Antibody variants against a SocA-like Panacea domain

The target is a bacterial antitoxin SocA-like Panacea domain-containing protein, or possibly one domain of it. The site spans its N-terminus, a helix and the loop that follows, an acidic stretch of another helix, and the C-terminal helix and tail.

Target sequence: MADVFDVSAYILKKAGPMTAMKLQKLVYYSQAWSLVWDESPLFDERIEAWANGPVCPDLYFEHQGQFTVSREPKGDAKALTKDERETVDAILKHYGNKRAHWLSDLTHKEDPWRNARRGLPDGVRSNRVISHASMAEFYGNL

Starting antibody Fv: VH: QVQLQESGPGLVKPSETLSLTCTVSGFSRTFQFIHWVRQAPGKGLEWLGVILEDNHALYNTPFTSRLTISVDTSKNQFSLKLSSVTAADTAVYYCARLKIRRSAHWGQGTLVTVSS VL: EIVLTQSPDFQSVTPKEKVTITCRASQSVEDLLHWYQQKPDQSPKLLIKHASELASGIPSRFSGSGSGTDFTLTINSLEAEDAATYYCQQVKTSRRTFGQGTKLEIK

Predicted starting complex, target first:
Amino acid sequence: MADVFDVSAYILKKAGPMTAMKLQKLVYYSQAWSLVWDESPLFDERIEAWANGPVCPDLYFEHQGQFTVSREPKGDAKALTKDERETVDAILKHYGNKRAHWLSDLTHKEDPWRNARRGLPDGVRSNRVISHASMAEFYGNL
Amino acid sequence: QVQLQESGPGLVKPSETLSLTCTVSGFSRTFQFIHWVRQAPGKGLEWLGVILEDNHALYNTPFTSRLTISVDTSKNQFSLKLSSVTAADTAVYYCARLKIRRSAHWGQGTLVTVSS
Amino acid sequence: EIVLTQSPDFQSVTPKEKVTITCRASQSVEDLLHWYQQKPDQSPKLLIKHASELASGIPSRFSGSGSGTDFTLTINSLEAEDAATYYCQQVKTSRRTFGQGTKLEIK
Repeated sequence: MADVFDVSAYILKKAGPMTAMKLQKLVYYSQAWSLVWDESPLFDERIEAWANGPVCPDLYFEHQGQFTVSREPKGDAKALTKDERETVDAILKHYGNKRAHWLSDLTHKEDPWRNARRGLPDGVRSNRVISHASMAEFYGNL
Repeated sequence: QVQLQESGPGLVKPSETLSLTCTVSGFSRTFQFIHWVRQAPGKGLEWLGVILEDNHALYNTPFTSRLTISVDTSKNQFSLKLSSVTAADTAVYYCARLKIRRSAHWGQGTLVTVSS
Repeated sequence: EIVLTQSPDFQSVTPKEKVTITCRASQSVEDLLHWYQQKPDQSPKLLIKHASELASGIPSRFSGSGSGTDFTLTINSLEAEDAATYYCQQVKTSRRTFGQGTKLEIK
């Protein structure tokens, strides 16, 4: 069973080094589209609606102090099944050439992040969870 | 192998509540989106709804007032309750995994007859 | 709400004929349309996914085509075992919908 570190390791293996912020957004979209296409989470670690977009805190704390991430020693890319790899590959094809801030701005326009932040001033810290249902409902109706 | 099995009473009286359980086996993951579909005798397939999370289900519009779909994630058991039934609710009821880009898995179905 | 309309509702066919069934969606579903086969007293069986991809174990005489709003299921050389009811299903939205079904009988 894959965890978020396994997914991160796979992304880095396929796409090479990237900013921690970009990696977070690719991990987010990988989860979101796994919920839509496979109707199952890709990993069990939570995603929170932080001021600058969706973030997996477990992954964030692993990358603290790093602007660019090149390796994910806690993860094993081989832990992903064929179907899970196909989902992540599709995410990399669609989003992988976008810059981190472009992806962050996109998430701010989408209901999962916006609804989890409802009632909060812009820029305020929050650890509210973006639910699986919220992601599935929004991305499954695009 | 993924297997789904519907269970519940085969006969329900009019005005009462129809109650079914779907048991899912063959998974190592804890949670799956499970759909409910029914088919009246000689009729087509009618999608009823899907459970996304505890207390978060989507329903086919005509059923929103009478239908409750739920899950017990600790047991991987899925439930359907349809209140105020009439003879029009007589059907084979299926639970299913209806993945968008992957395989589909259907239970065998269970016939529920609404009759006095 | 996405409505799927199949045509025809019923068709009586001779073995080895080519059979075509259509499905029209009320709005675009891209390629996110599945085809199912259902024999009497059985659960539906997935035939075609994503408009055109054969499901595992399905004979090559079945094929699917189309995108957007217009879709076709084709059986290129009908066999007696293909007598069944066929349904299209859109999977673009979490709220699934099915076509009304097309019943094929063998003469």

All structures and changes in binding described here come from computation, not experiment. Antibody residues are marked HC (heavy chain) or LC (light chain), and unmarked residues belong to the target. Numbering runs sequentially along each chain rather than by an antibody scheme. Each variant is built on, and compared with, the best design so far, called the parent.

What happens when HC leucine 52 changes to methionine and LC threonine 93 to alanine? The leucine, in CDR-H2, rests against Ala133, while the threonine, in CDR-L3, only grazes Gly140 and Asn141.

Prediction: The pair is deleterious. The methionine makes only glancing contact with Ala133 and Ala136, and neighboring HC Glu53 stops resting against Ala133. A looser fit to the C-terminal helix may be responsible, though the two mutations cannot be separated.

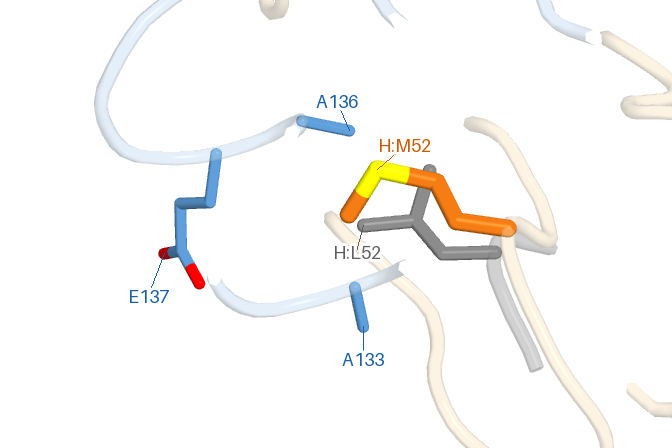
HC leucine 52 to methionine, with the old side chain gray, the new one orange, and target Ala133, Ala136 and Glu137 blue. Dashes in these pictures mark polar contacts in a single prediction; some don't hold up in repeat predictions, and the text doesn't count them.

How does HC isoleucine 100 to arginine fare? This CDR-H3 residue lies against Val36 and Trp37, and its backbone hydrogen-bonds to that of Trp37.

Prediction: The variant is expected to be a stronger binder and becomes the parent. Arginine keeps the backbone bond, adds hydrogen bonds to the backbones of Val36 and Gly140, and forms a salt bridge with Glu39. Its long stem probably preserves nonpolar contact while its charged tip reaches polar groups that isoleucine cannot use.

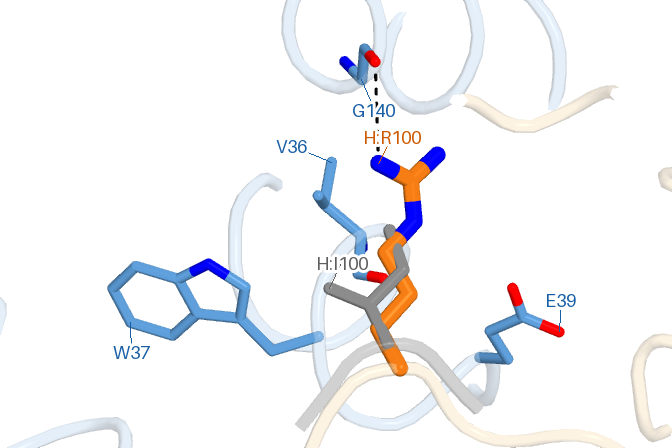
HC isoleucine 100 to arginine, with target Val36, Trp37, Glu39 and Gly140.

What follows from HC phenylalanine 33 to tryptophan? This CDR-H1 ring sits among Leu35, Glu39 and Ala136, and the residue's backbone pairs with that of Glu39.

Prediction: A much weaker binder is expected. Tryptophan touches the same residues but loses the backbone bond, and HC Glu53 lets go of Ala133. The larger ring may push the surrounding loops out of position.

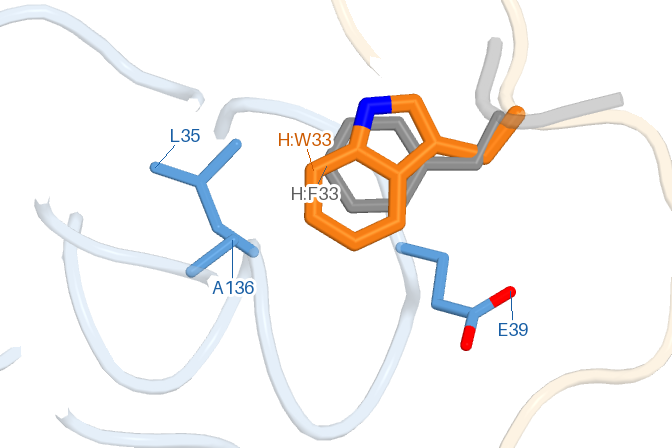
HC phenylalanine 33 to tryptophan, with target Leu35, Glu39 and Ala136.

What is the effect of HC phenylalanine 31 to histidine, at a CDR-H1 position that just brushes Ser40 and Pro41?

Prediction: The mutation is predicted to be deleterious. Histidine retains only faint contact with Ser40, while CDR-H2 loses contacts with Ala133 and Glu137. The residue's own contacts explain little, so the effect may be indirect.

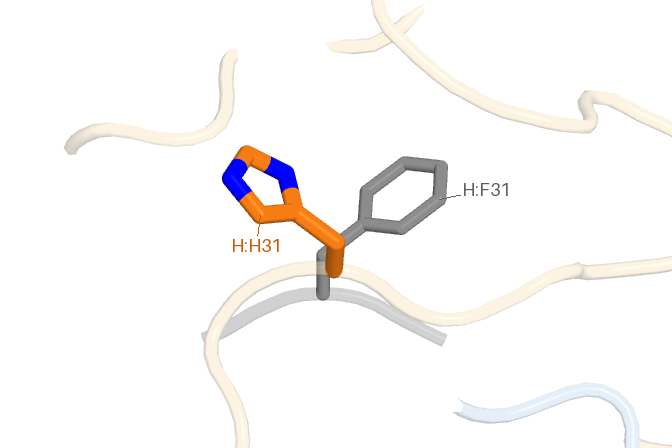
HC phenylalanine 31 to histidine, with no target residue near enough to draw.

What about HC phenylalanine 33 to isoleucine? A smaller, branched side chain replaces the ring that meets Leu35, Glu39 and Ala136.

Prediction: This variant is expected to be a weaker binder. Isoleucine contacts only Glu39, without the backbone bond, and HC Arg100 loses its salt bridge to that residue. In this parent, isoleucine seems to fill the space less well.

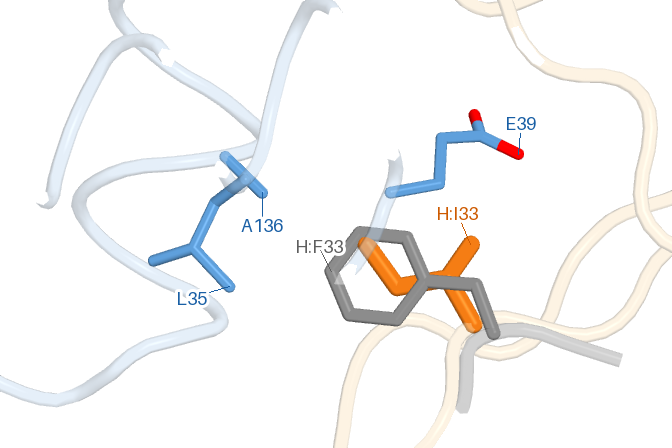
HC phenylalanine 33 to isoleucine, with target Leu35, Glu39 and Ala136.

How does the design respond to HC leucine 58 to phenylalanine? The leucine, in CDR-H2, is only just within reach of Glu137.

Prediction: The change is predicted to be strongly deleterious. The ring does press against Glu137, but that glutamate loses its hydrogen bond from HC His56 and its contact with HC Leu52. The added bulk appears to displace more useful partners.

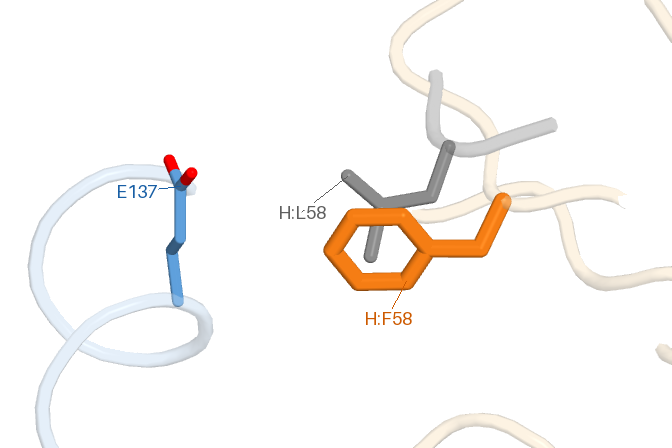
HC leucine 58 to phenylalanine, beside target Glu137.

What does HC lysine 99 to proline do? The lysine, in CDR-H3, lies alongside Asp38 without forming a salt bridge.

Prediction: The variant is expected to be a much stronger binder and is the new parent. Proline keeps the Asp38 contact, HC Arg97 gains a hydrogen bond to the Asp38 backbone, and HC Arg29 gains contacts with Leu42 and Glu84, although HC Arg100 loses its Glu39 salt bridge. Proline restricts the backbone and may hold CDR-H3 in a shape that suits the site.

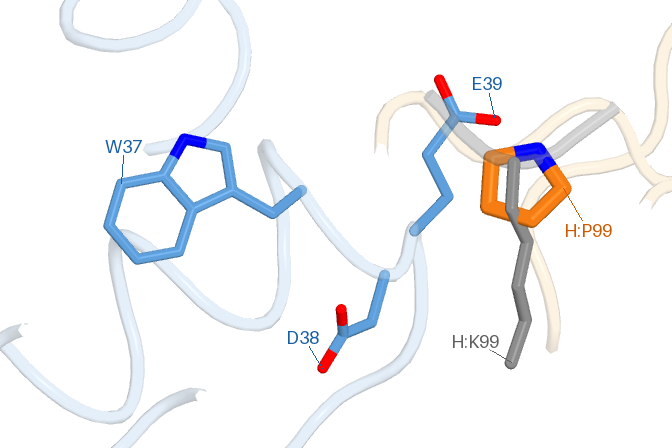
HC lysine 99 to proline, with target Trp37, Asp38 and Glu39.

What comes of HC leucine 98 to arginine, at a CDR-H3 position in marginal contact with Glu39?

Prediction: This mutation is predicted to be highly deleterious. Arginine forms no salt bridge with Glu39, and HC Arg97 loses a hydrogen bond to that residue's backbone. The leucine may support the loop's shape, a role that a nearby opposite charge does not help arginine fill.

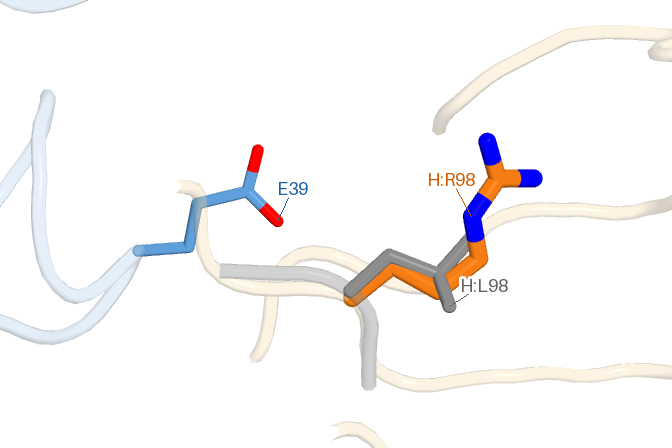
HC leucine 98 to arginine, near target Glu39.

What if HC phenylalanine 33 to isoleucine is combined with LC serine 94 to isoleucine? The phenylalanine still meets Leu35, Glu39 and Ala136, and the serine, in CDR-L3, skims Ala136, Gly140 and Asn141.

Prediction: Together they are predicted to be beneficial, and both pass into the parent. HC Ile33 now keeps the Leu35 contact and the Glu39 backbone bond, while the backbone of LC Ile94 hydrogen-bonds to Gly140 and Asn141. HC Leu98 and HC Pro99 also engage Glu39. Since HC Ile33 alone is unfavorable in an earlier parent, the difference may come from the LC mutation, from HC Pro99, or from both.

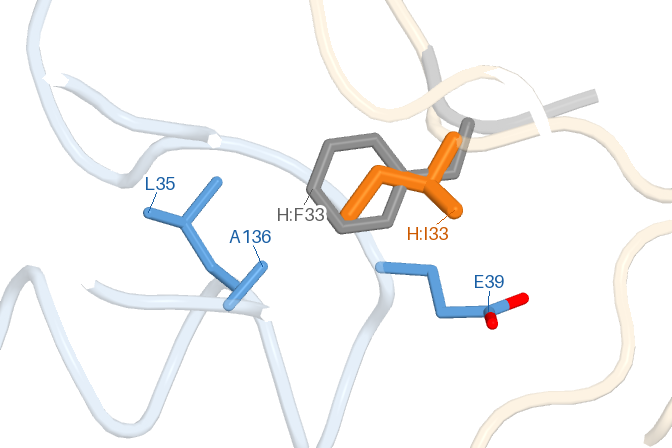
HC phenylalanine 33 to isoleucine in the paired variant, with target Leu35, Glu39 and Ala136.

How do HC isoleucine 33 to leucine and HC arginine 100 to phenylalanine fare together? The isoleucine touches Leu35 and Glu39. The arginine lies across Val36 and Trp37 and hydrogen-bonds to the backbones of Gly140 and Leu142.

Prediction: The result is expected to be a far weaker binder. Leucine loses Leu35, phenylalanine holds only Trp37, and HC Glu53 loses bonds to His132 and Ala133. A phenyl ring cannot supply arginine's hydrogen bonds to the target's C-terminal end, which plausibly contributes, but neither mutation is tested alone.

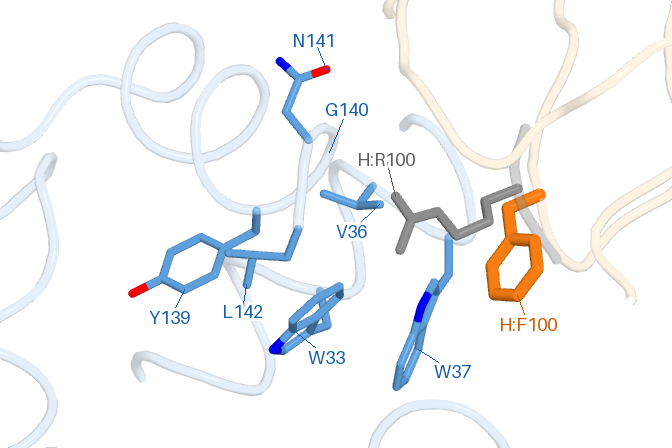
HC arginine 100 to phenylalanine, with target residues including Val36, Trp37, Gly140 and Leu142.

What happens with HC leucine 52 to histidine plus HC glutamate 53 to valine? The leucine contacts Ala133 and Glu137, and the glutamate nestles against His132 and Ala133, hydrogen-bonding to their backbones.

Prediction: The combination is predicted to be strongly deleterious. Histidine keeps only Ala133, and valine makes no lasting contact. A new bond from HC Asp54 to the Ala133 backbone apparently cannot make up for the reduced hold on this helix.

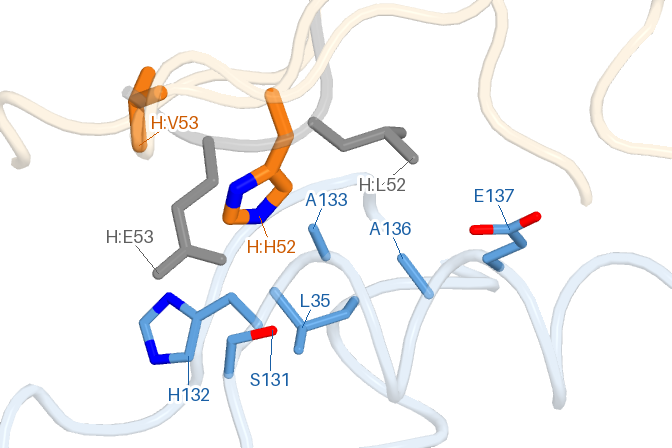
HC leucine 52 to histidine and HC glutamate 53 to valine, with target residues including His132, Ala133 and Glu137.

What is expected of HC serine 28 to aspartate with LC arginine 96 to tyrosine? The serine, in CDR-H1, touches Met1, and the arginine, in CDR-L3, forms a salt bridge with Glu39.

Prediction: A weaker binder is expected. Aspartate still touches Met1, but tyrosine offers Glu39 an uncharged hydrogen bond, and the backbones of HC Ile33 and HC Leu98 lose their bonds to it. The missing charge pair is a likely cause, though the aspartate may contribute.

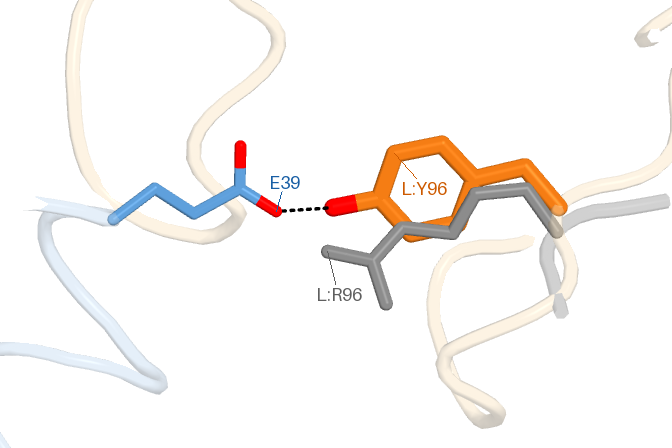
LC arginine 96 to tyrosine, beside target Glu39.

How does HC arginine 101 to methionine compare with the parent? This CDR-H3 residue leans on Trp37, and their backbones are hydrogen-bonded.

Prediction: The mutation is predicted to be neutral and is not carried forward. Methionine keeps both interactions, suggesting that the backbone and a long side chain matter more here than charge.

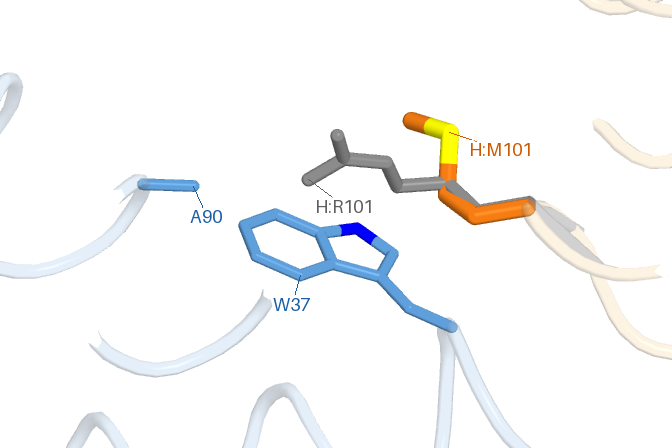
HC arginine 101 to methionine, with target Trp37 and Ala90.

What about HC arginine 102 to glycine? This CDR-H3 arginine forms salt bridges with Asp38 and Glu86 and hydrogen-bonds to Thr87 and the Asp83 backbone.

Prediction: The variant is expected to be a weaker binder. Glycine has no persistent contact with the target. HC Arg101 picks up a salt bridge with Asp38, but probably cannot replace a side chain that reaches into the acidic helix.

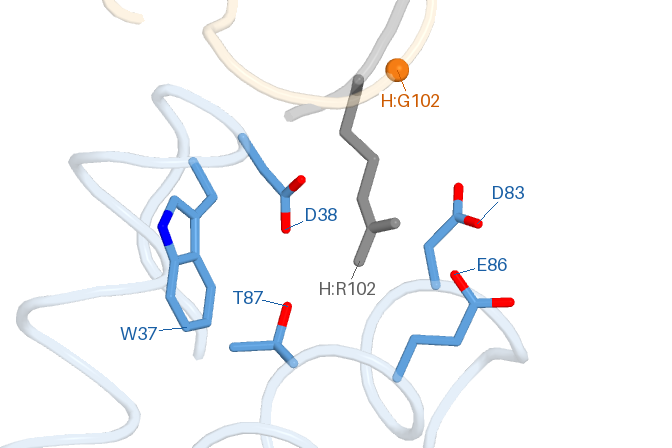
HC arginine 102 to glycine, with target Trp37, Asp38, Asp83, Glu86 and Thr87.

What follows from HC arginine 29 to lysine? The CDR-H1 arginine contacts Met1, Pro41 and Phe43, bonds to the backbones of Ala2, Pro41 and Leu42, and pairs with Asp44.

Prediction: The predicted effect is neutral, and the parent stays. Lysine keeps Met1 and the Pro41 backbone bond and forms a salt bridge with Glu84, while HC Thr30 takes over Asp44. This region seems able to rearrange around either positive side chain.

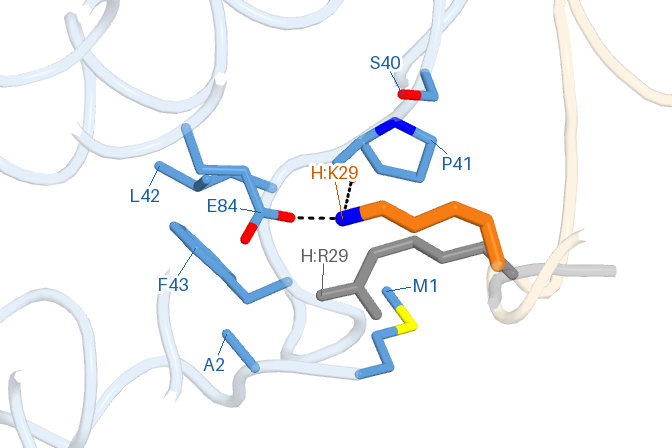
HC arginine 29 to lysine, with target residues including Met1, Pro41, Leu42 and Glu84.

What results from HC arginine 100 to histidine with LC threonine 93 to leucine? The arginine links Val36 and Trp37 to the backbones of Gly140 and Leu142, while the threonine lightly brushes Gly140 and Asn141.

Prediction: The pair is predicted to be deleterious. Leucine settles against Asn141, and histidine stays on Val36 and Trp37 but makes none of arginine's hydrogen bonds. Histidine is probably too short to span the gap, although its effect is not isolated.

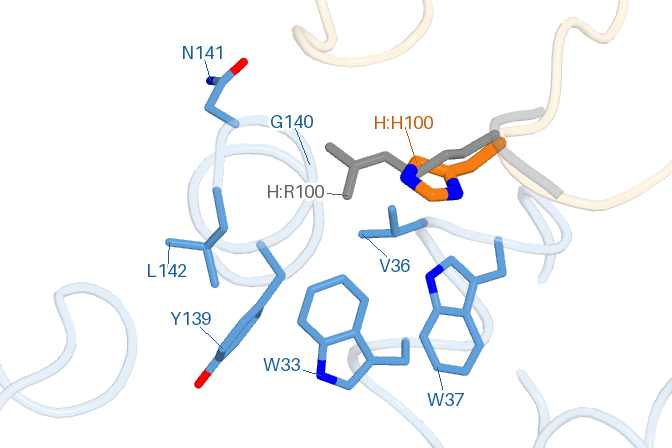
HC arginine 100 to histidine, with target residues including Val36, Trp37, Gly140 and Leu142.

The best design carries HC isoleucine 100 to arginine, HC lysine 99 to proline, HC phenylalanine 33 to isoleucine and LC serine 94 to isoleucine. It is expected to be a much stronger binder than the start, and its interface is modelled with confidence.

Its sequence: VH: QVQLQESGPGLVKPSETLSLTCTVSGFSRTFQIIHWVRQAPGKGLEWLGVILEDNHALYNTPFTSRLTISVDTSKNQFSLKLSSVTAADTAVYYCARLPRRRSAHWGQGTLVTVSS VL: EIVLTQSPDFQSVTPKEKVTITCRASQSVEDLLHWYQQKPDQSPKLLIKHASELASGIPSRFSGSGSGTDFTLTINSLEAEDAATYYCQQVKTIRRTFGQGTKLEIK

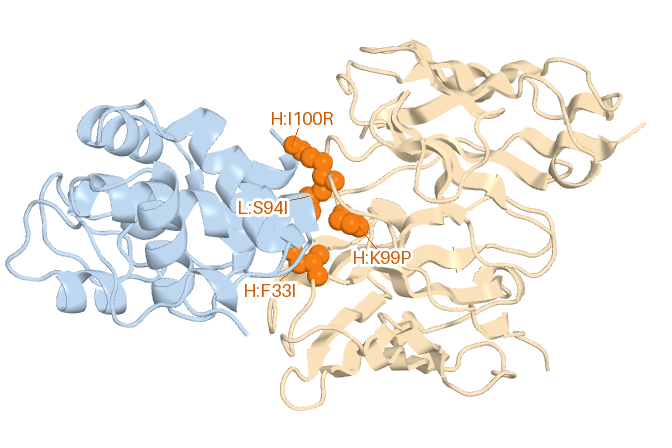
The whole final complex, with the target pale blue, the antibody pale orange, and side chains that differ from the start as orange spheres.

The predictions favor a CDR-H3 that follows the target from Val36 to Glu39, with proline at HC 99, arginine at HC 100 reaching the C-terminal backbone, and arginine at HC 102 engaging Asp38 and Glu86. HC 101 accepts arginine or methionine, and HC 29 arginine or lysine. Glu39 is a hub, met by LC Arg96, HC His35 and antibody backbone groups. Beside it, HC 33 suits a hydrophobic residue that preserves the backbone pairing: phenylalanine, or isoleucine in the company of HC Pro99 and LC Ile94. On the C-terminal helix, the favored designs retain the mixed nonpolar and polar surface of HC Leu52, HC Glu53, HC His56 and HC Leu58.

The predictions argue against extra aromatic bulk at HC 33 or HC 58, histidine at HC 31, and removing the arginines at HC 100, HC 102 or LC 96, though the evidence for LC 96 comes only from a paired mutation. Despite the site's acidity, they also disfavor arginine at HC 98, where the added charge finds no partner.